Target, an OmpH family outer membrane protein from Bacteroidota: MQRTLATLTFCAAALFATAQSREIKVVDTDAMRVSATKHTELVHKTVTLDADQRAKVQEVYMNYERQLDGLNQRFEIGGLSKEEREAEMAPQWASLERMVDEQLATILNPEQLGKWQEARR

Starting binder, a nanobody (VHH): QVQLVESGGGLVQAGGSLRLSCAASGITSNLPFMAWYRQDPGKQRALVARIMSIGNTDYDDSVKGRFTISRDNAKNTVHLQMNSLKPEDTAVYYCNAYDADSERKYWGQGTQVTVSS

Backbone model:
Amino acid sequence: MQRTLATLTFCAAALFATAQSREIKVVDTDAMRVSATKHTELVHKTVTLDADQRAKVQEVYMNYERQLDGLNQRFEIGGLSKEEREAEMAPQWASLERMVDEQLATILNPEQLGKWQEARR
Amino acid sequence: QVQLVESGGGLVQAGGSLRLSCAASGITSNLPFMAWYRQDPGKQRALVARIMSIGNTDYDDSVKGRFTISRDNAKNTVHLQMNSLKPEDTAVYYCNAYDADSERKYWGQGTQVTVSS
């Protein structure tokens, strides 16, 4: 959904702008691809994705990794310790995970979604 | 509301292993992450490992390759498998979780891990 994506992008961009926008660069890395593929394979093993669904699920997890990396970079540039950052980052992490859940719900059919939700319990 | 109860701490010889466990109760929503912290006397609590409900993990550099965090989302439990323990791993270990419904972090009571040489 364009409004949901734009809202999350705007909030993330605003946070980067207030911290140090010129020092934050999010570039896809092999580590991000490995992580996104691992998550996608788990969904596939659980619910059996078709090729179109597999590509879309991969994109969901890549986007998650990009946003997480940008968030982590913002707090590293800000000079806060991991512990200090955690208190401020906790709601942001929760929001990113909700975003993944919402996006998967638009990709999986009702039977697949039920299986996925049961397996994640 | 949310209560965290740790178990599995104790005394172990260097090179040994321990498995810490933490059970969350009073849950009204998902726990986006759970974590283990340690506290040395006179110091602030420090992150040891964190795991998100999606499965991503973050480890302190000193424990990478030796400790493994895992979680069971259905039971709202988190575990820390501690291998190749060293005397410097001696500390009180605390379970930590974030509850999305209350938007608050919760802490367990702590469990002592003592590694003798």

The site is largely helical. It includes the target's acidic E65, E83, E86 and E97, aromatic H39, Y61, Y64 and W93, and small A87, A90 and A94. The binder meets it with all three CDR loops and part of its framework. Residues are numbered sequentially along each chain, not by an antibody scheme.

All structures and binding effects described here are computed, and none has been measured. Each variant is compared with the parent sequence, the best design up to that point.

## R50I

What happens when the binder's R50, in CDR2, becomes isoleucine? Predicted affinity falls. The arginine forms a salt bridge with the target's E86 and packs against W93, whereas the variant cannot be placed reliably. Isoleucine is shorter and uncharged, so losing the salt bridge is a likely cause.

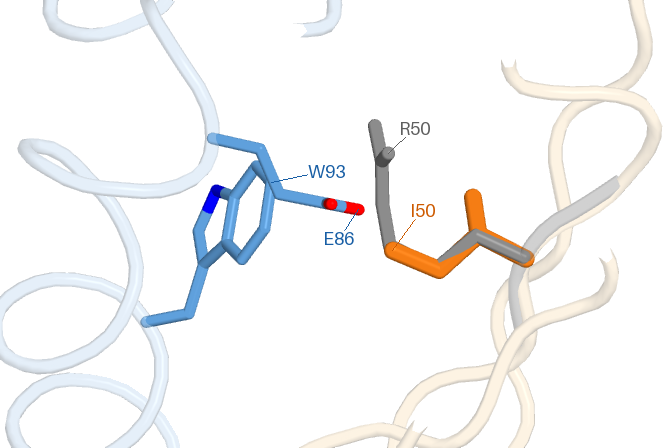
R50I, laid onto the parent's pose, with the old side chain in gray, the new one in orange and the target's E86 and W93 in blue. Only one of the repeated predictions is pictured each time, with dashes for its possible hydrogen bonds; the text goes by what most predictions agree on, which may be fewer bonds.

## Y98L

How does Y98L, in CDR3, fare? It is a poorer predicted binder. The tyrosine lies against the target's A90, and with leucine the binding arrangement becomes uncertain. A flat ring may cover this small residue better than a branched chain does.

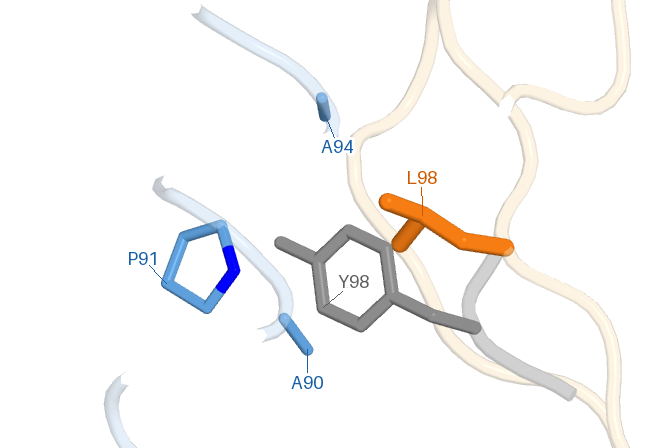
Y98L beside the target's A90, P91 and A94.

## S53K and R104K

What comes of pairing S53K in CDR2 with R104K in CDR3? Predicted affinity rises, and this variant becomes the parent sequence. The binder's S53 hydrogen bonds to the target's E97 and, through its backbone, to R120. K53 keeps the backbone bond to R120 and packs against E97 instead, bringing positive charge near that acid. Position 104 makes no lasting contact with either side chain. The visible change is at 53, but neither substitution is tested alone, so the gain belongs to the pair.

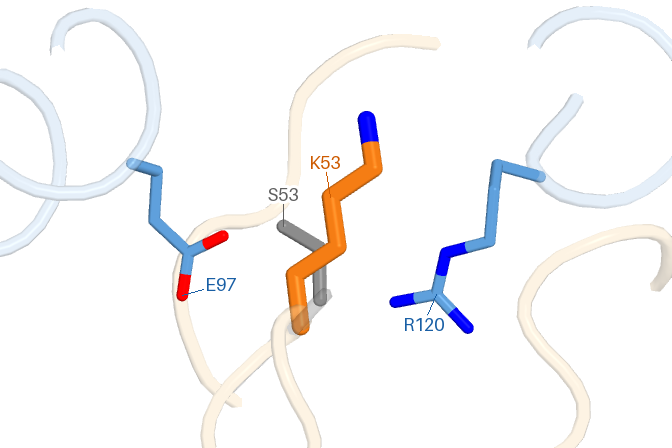
S53K with the target's E97 and R120.

## I54Y

What does tyrosine do in place of I54, in CDR2? I54Y is predicted to be strongly deleterious. The isoleucine nestles against the target's Y61, Y64 and V100 while its backbone hydrogen bonds to H39. No dependable complex emerges with tyrosine, whose rigid ring and hydroxyl may not fit this hydrophobic spot.

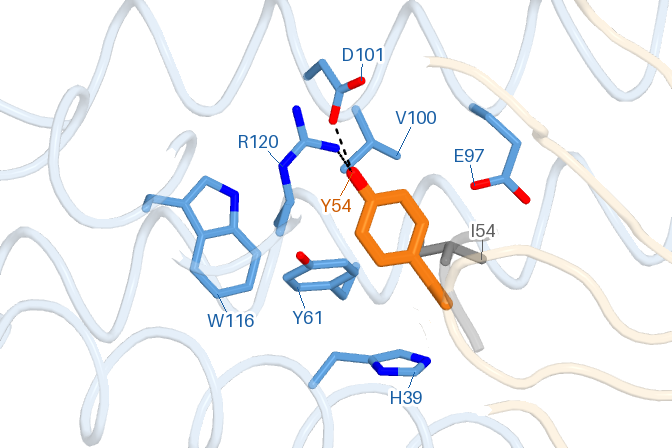
I54Y among target residues including H39, Y61, E97 and V100.

## N56H

How does the binder respond to N56H, in CDR2? Predicted affinity falls sharply. The asparagine hydrogen bonds to the target's H39 and E65, and the variant has no well-defined position on the target. Histidine can also donate and accept hydrogen bonds, but its bulkier ring probably presents them in the wrong places.

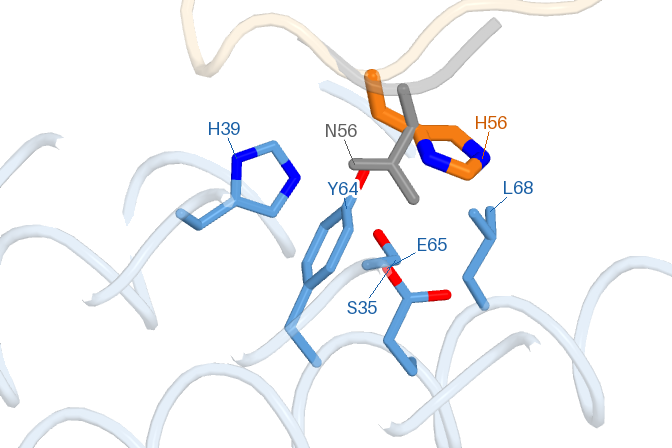
N56H near the target's H39, Y64, E65 and L68.

## N56T

And if N56 becomes threonine? This is a much poorer predicted binder, again without a trustworthy placement. Threonine's hydroxyl sits closer to the backbone than asparagine's amide and may not reach the target's H39 and E65.

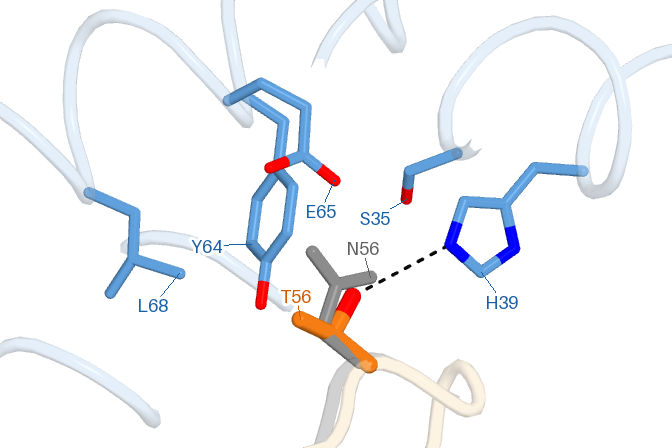
N56T near the target's H39, Y64, E65 and L68.

## N56Q

What about glutamine at the same position? N56Q is predicted to be highly deleterious. It keeps the amide that asparagine offers the target's H39 and E65, adding just one methylene, yet the complex is uncertain. Taken together, the substitutions here suggest that reach and shape matter as well as polarity.

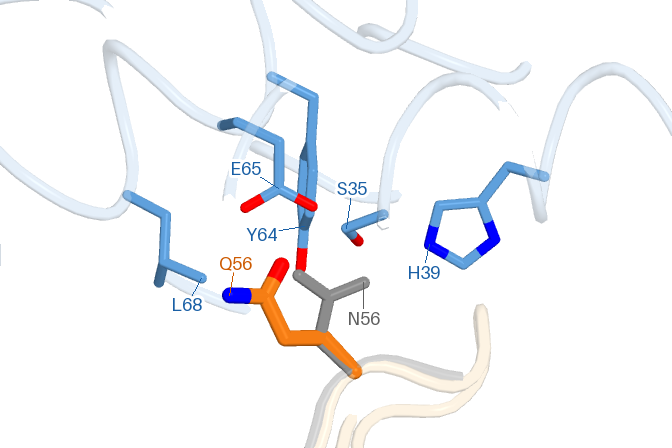
N56Q, laid onto the parent's pose, near the target's H39, E65 and L68.

## R50Y and I54V

What follows from combining R50Y and I54V in CDR2? Predicted affinity drops steeply, and no reliable binding mode is found. Tyrosine cannot reproduce R50's salt bridge with the target's E86, and valine offers less surface than I54 to Y61, Y64 and V100. Either substitution, or both, could be responsible.

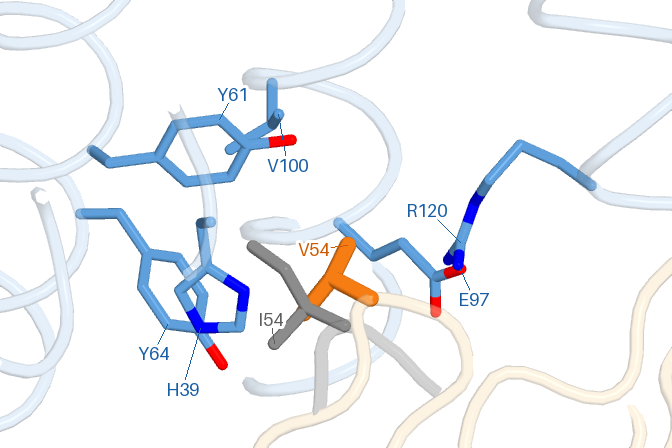
I54V with the target's H39, Y61, Y64 and V100.

## Y98I and A100K

How do Y98I and A100K, both in CDR3, perform together? They make a far poorer predicted binder. In the parent sequence, Y98 rests on the target's A90 and P91, while the binder's A100 only grazes A94. The variant's placement is unresolved. Losing the ring and introducing a long, charged chain are both plausible causes, and this variant cannot separate them.

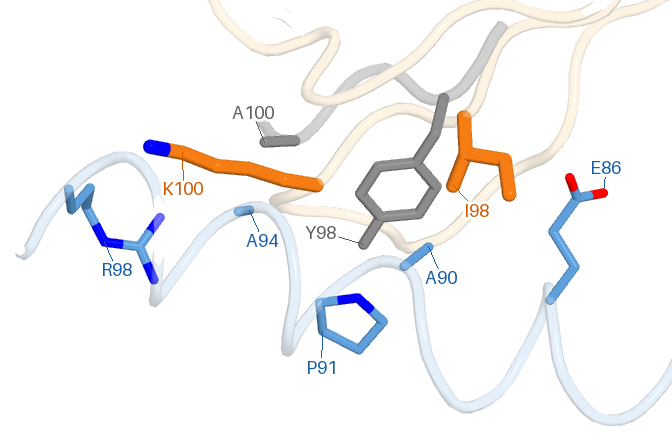
Y98I and A100K, laid onto the parent's pose, near the target's A90, P91 and A94.

## Y98F

What is the effect of Y98F? It is predicted to be neutral, so the parent sequence keeps its tyrosine. Phenylalanine covers the target's A90 and P91 just as tyrosine does, and the binder's K105 gains a hydrogen bond to the backbone of E83. Alongside the leucine and isoleucine variants, this suggests that the ring matters and the hydroxyl is dispensable.

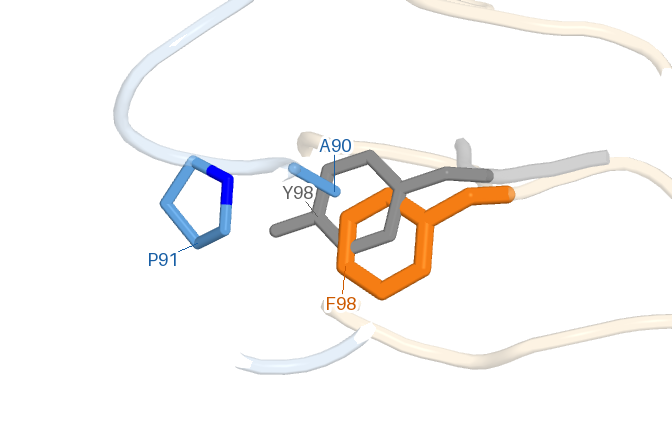
Y98F with the target's A90 and P91.

## G55K

What happens with lysine in place of G55, in CDR2? Predicted affinity falls a long way. The glycine merely brushes the target's H39, so its contacts do not explain why the variant lacks a convincing placement. The loop may need glycine's backbone flexibility, or may have no room for a side chain.

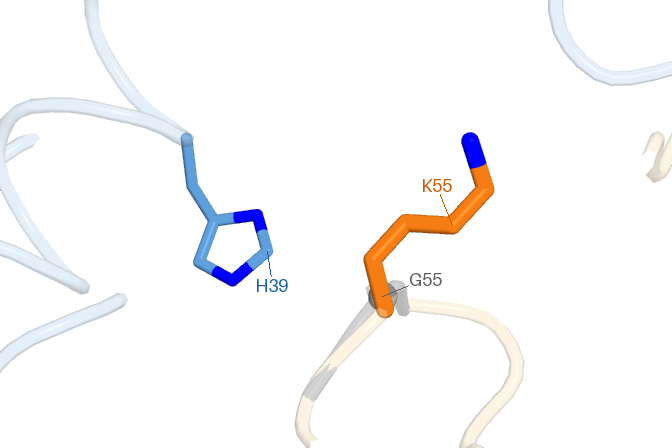
G55K beside the target's H39.

## I54L

How does leucine compare with isoleucine at position 54? I54L is a much better predicted binder and becomes the parent sequence. L54 retains the backbone hydrogen bond to the target's H39 and the packing on Y61 and Y64, and it trades contact with V100 for packing on H39. Elsewhere, the binder's Y37, L47 and N56 gain packing on the target's E83, K82 and L68, respectively, although N56 loses its hydrogen bond to H39. Leucine is the same size as isoleucine but branches farther from the backbone, which may let the whole binder seat better.

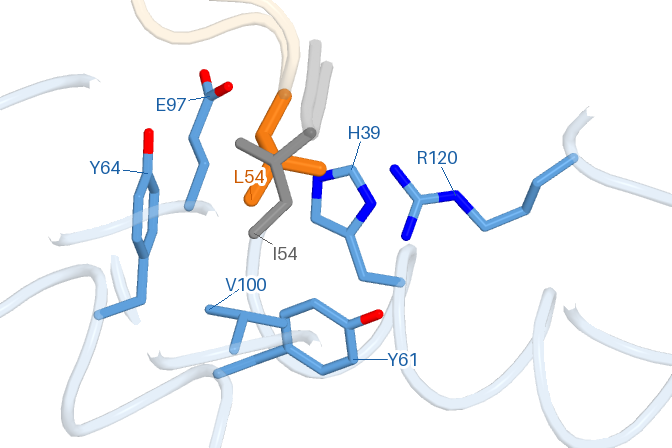
I54L with the target's H39, Y61, Y64 and V100.

## P32L

What does P32L, in CDR1, do? It is predicted to be deleterious. Proline packs on the target's A94, while leucine also reaches A90, W93 and E97, and the binder's L54 picks up contact with E97. However, the binder's F33 loses its packing on A90, Y37 its packing on E86, and R45 its salt bridge with E83. The larger side chain may gain local contact by shifting the rest of the binder.

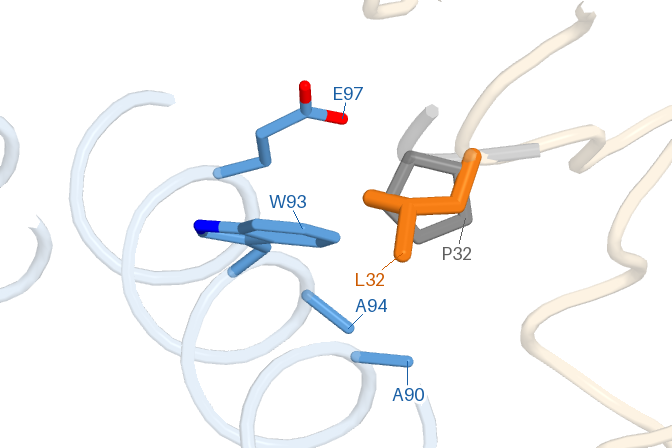
P32L with the target's A90, W93, A94 and E97.

## M52V

How does the design fare with M52V, in CDR2? Predicted affinity falls substantially. Methionine spans the target's L68 and W93, but the shorter valine touches only W93. The binder's L54 gains contact with E97 and loses Y61, while the framework's R45 and W107 both lose hold of E83. Valine appears too short to fill this space.

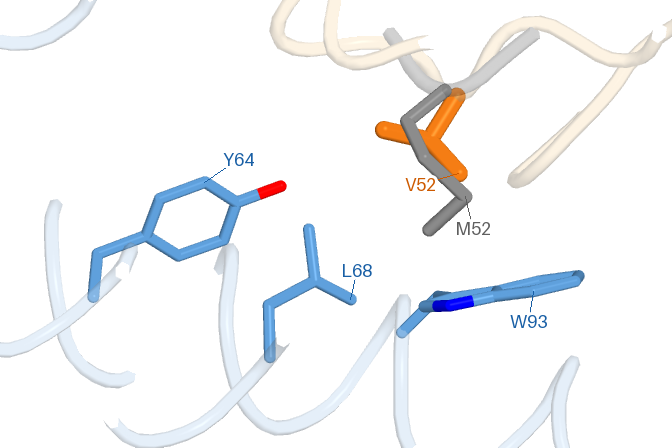
M52V with the target's Y64, L68 and W93.

## M52K

And with lysine at position 52? M52K is a much poorer predicted binder. Like methionine, lysine reaches the target's L68 and W93, and the binder's P32 gains contact with W93. Yet the binder's Y37 no longer packs on E86, L54 leaves Y61, and R45 loses its salt bridge with E83. Length alone seems insufficient, perhaps because a charge is costly between hydrophobic neighbors.

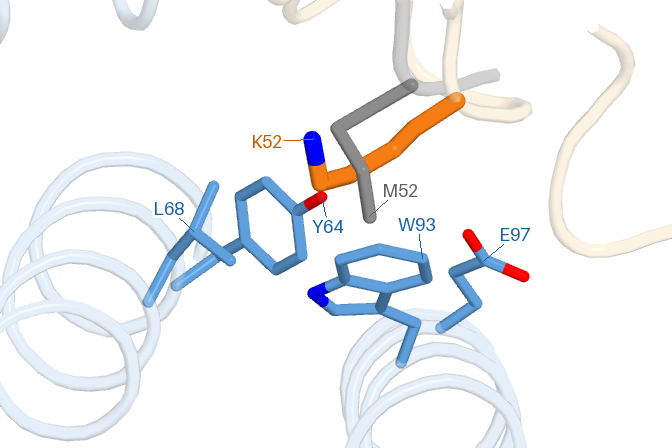
M52K with the target's Y64, L68, W93 and E97.

## K53H

What results from K53H, in CDR2? The substitution is predicted to be strongly deleterious. The lysine packs on the target's E97, though it lies near the like charge of R120. Histidine keeps the packing and adds a hydrogen bond to E97, while the binder's R45 loses its salt bridge with E83. The local contacts do not explain so large a decline, though a mostly neutral histidine may complement E97 less well.

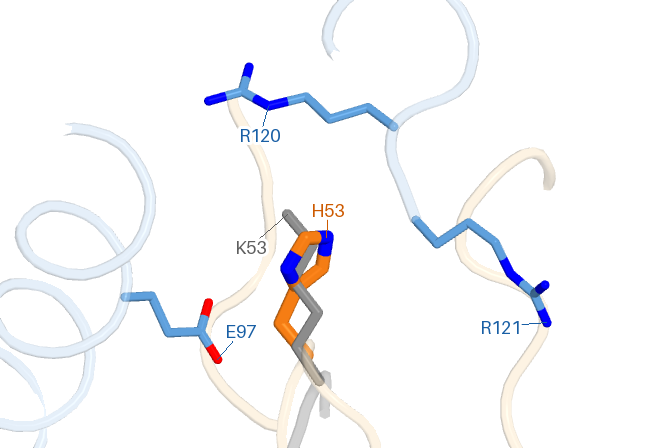
K53H with the target's E97, R120 and R121.

## K105F

What happens when K105, in CDR3, becomes phenylalanine? Predicted affinity rises, and the substitution is kept. Lysine forms a salt bridge with the target's E86, whereas phenylalanine packs across E86, A87 and A90. Covering these small alanines with a ring appears to outweigh the lost charge pair, perhaps because the binder's R50 still pairs with E86.

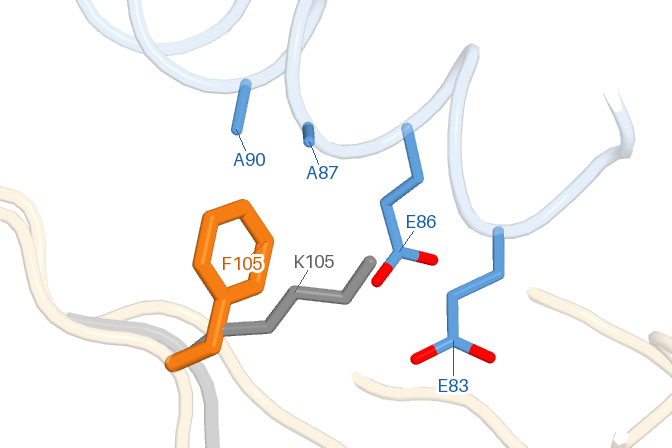
K105F with the target's E83, E86, A87 and A90.

## The resulting design

The best design overall carries S53K, I54L, R104K and K105F: QVQLVESGGGLVQAGGSLRLSCAASGITSNLPFMAWYRQDPGKQRALVARIMKLGNTDYDDSVKGRFTISRDNAKNTVHLQMNSLKPEDTAVYYCNAYDADSEKFYWGQGTQVTVSS

It is a far better predicted binder than the starting nanobody, and its interface is modelled with confidence.

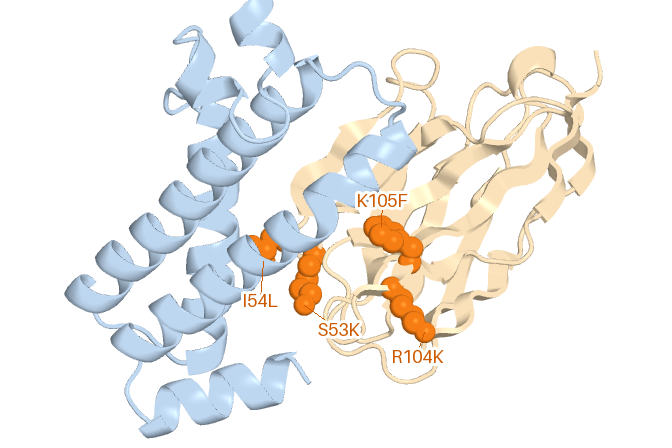
The final complex, with the target in pale blue, the binder in pale orange and the side chains that differ from the start as orange spheres.

## What this target wants

The predictions favor closely fitted side chains in CDR2. The binder's R50 supplies a positive charge for the target's E86, and M52 a long, uncharged chain against W93. Position 54 does best with leucine against H39, Y61 and Y64, and position 56 with asparagine next to E65 and L68. Glycine is preferred at 55. At 53, lysine beside E97 outperforms histidine, although its advantage over serine is seen only together with R104K.

In CDR3, the predictions favor aromatic rings over the target's alanine-rich helix surface: tyrosine or phenylalanine at 98, and phenylalanine at 105. P32 and F33 in CDR1 add packing, while the framework's Y37, R45, L47 and W107 engage the target's K82, E83 and E86.

They disfavor removing the charge at 50, a short or charged residue at 52, tyrosine at 54, aliphatic chains at 98, and even near matches to asparagine at 56. Extra local contacts, as with leucine at 32, need not help when others are lost across the interface, and several poorer predicted binders share the loss of the salt bridge between the binder's R45 and the target's E83.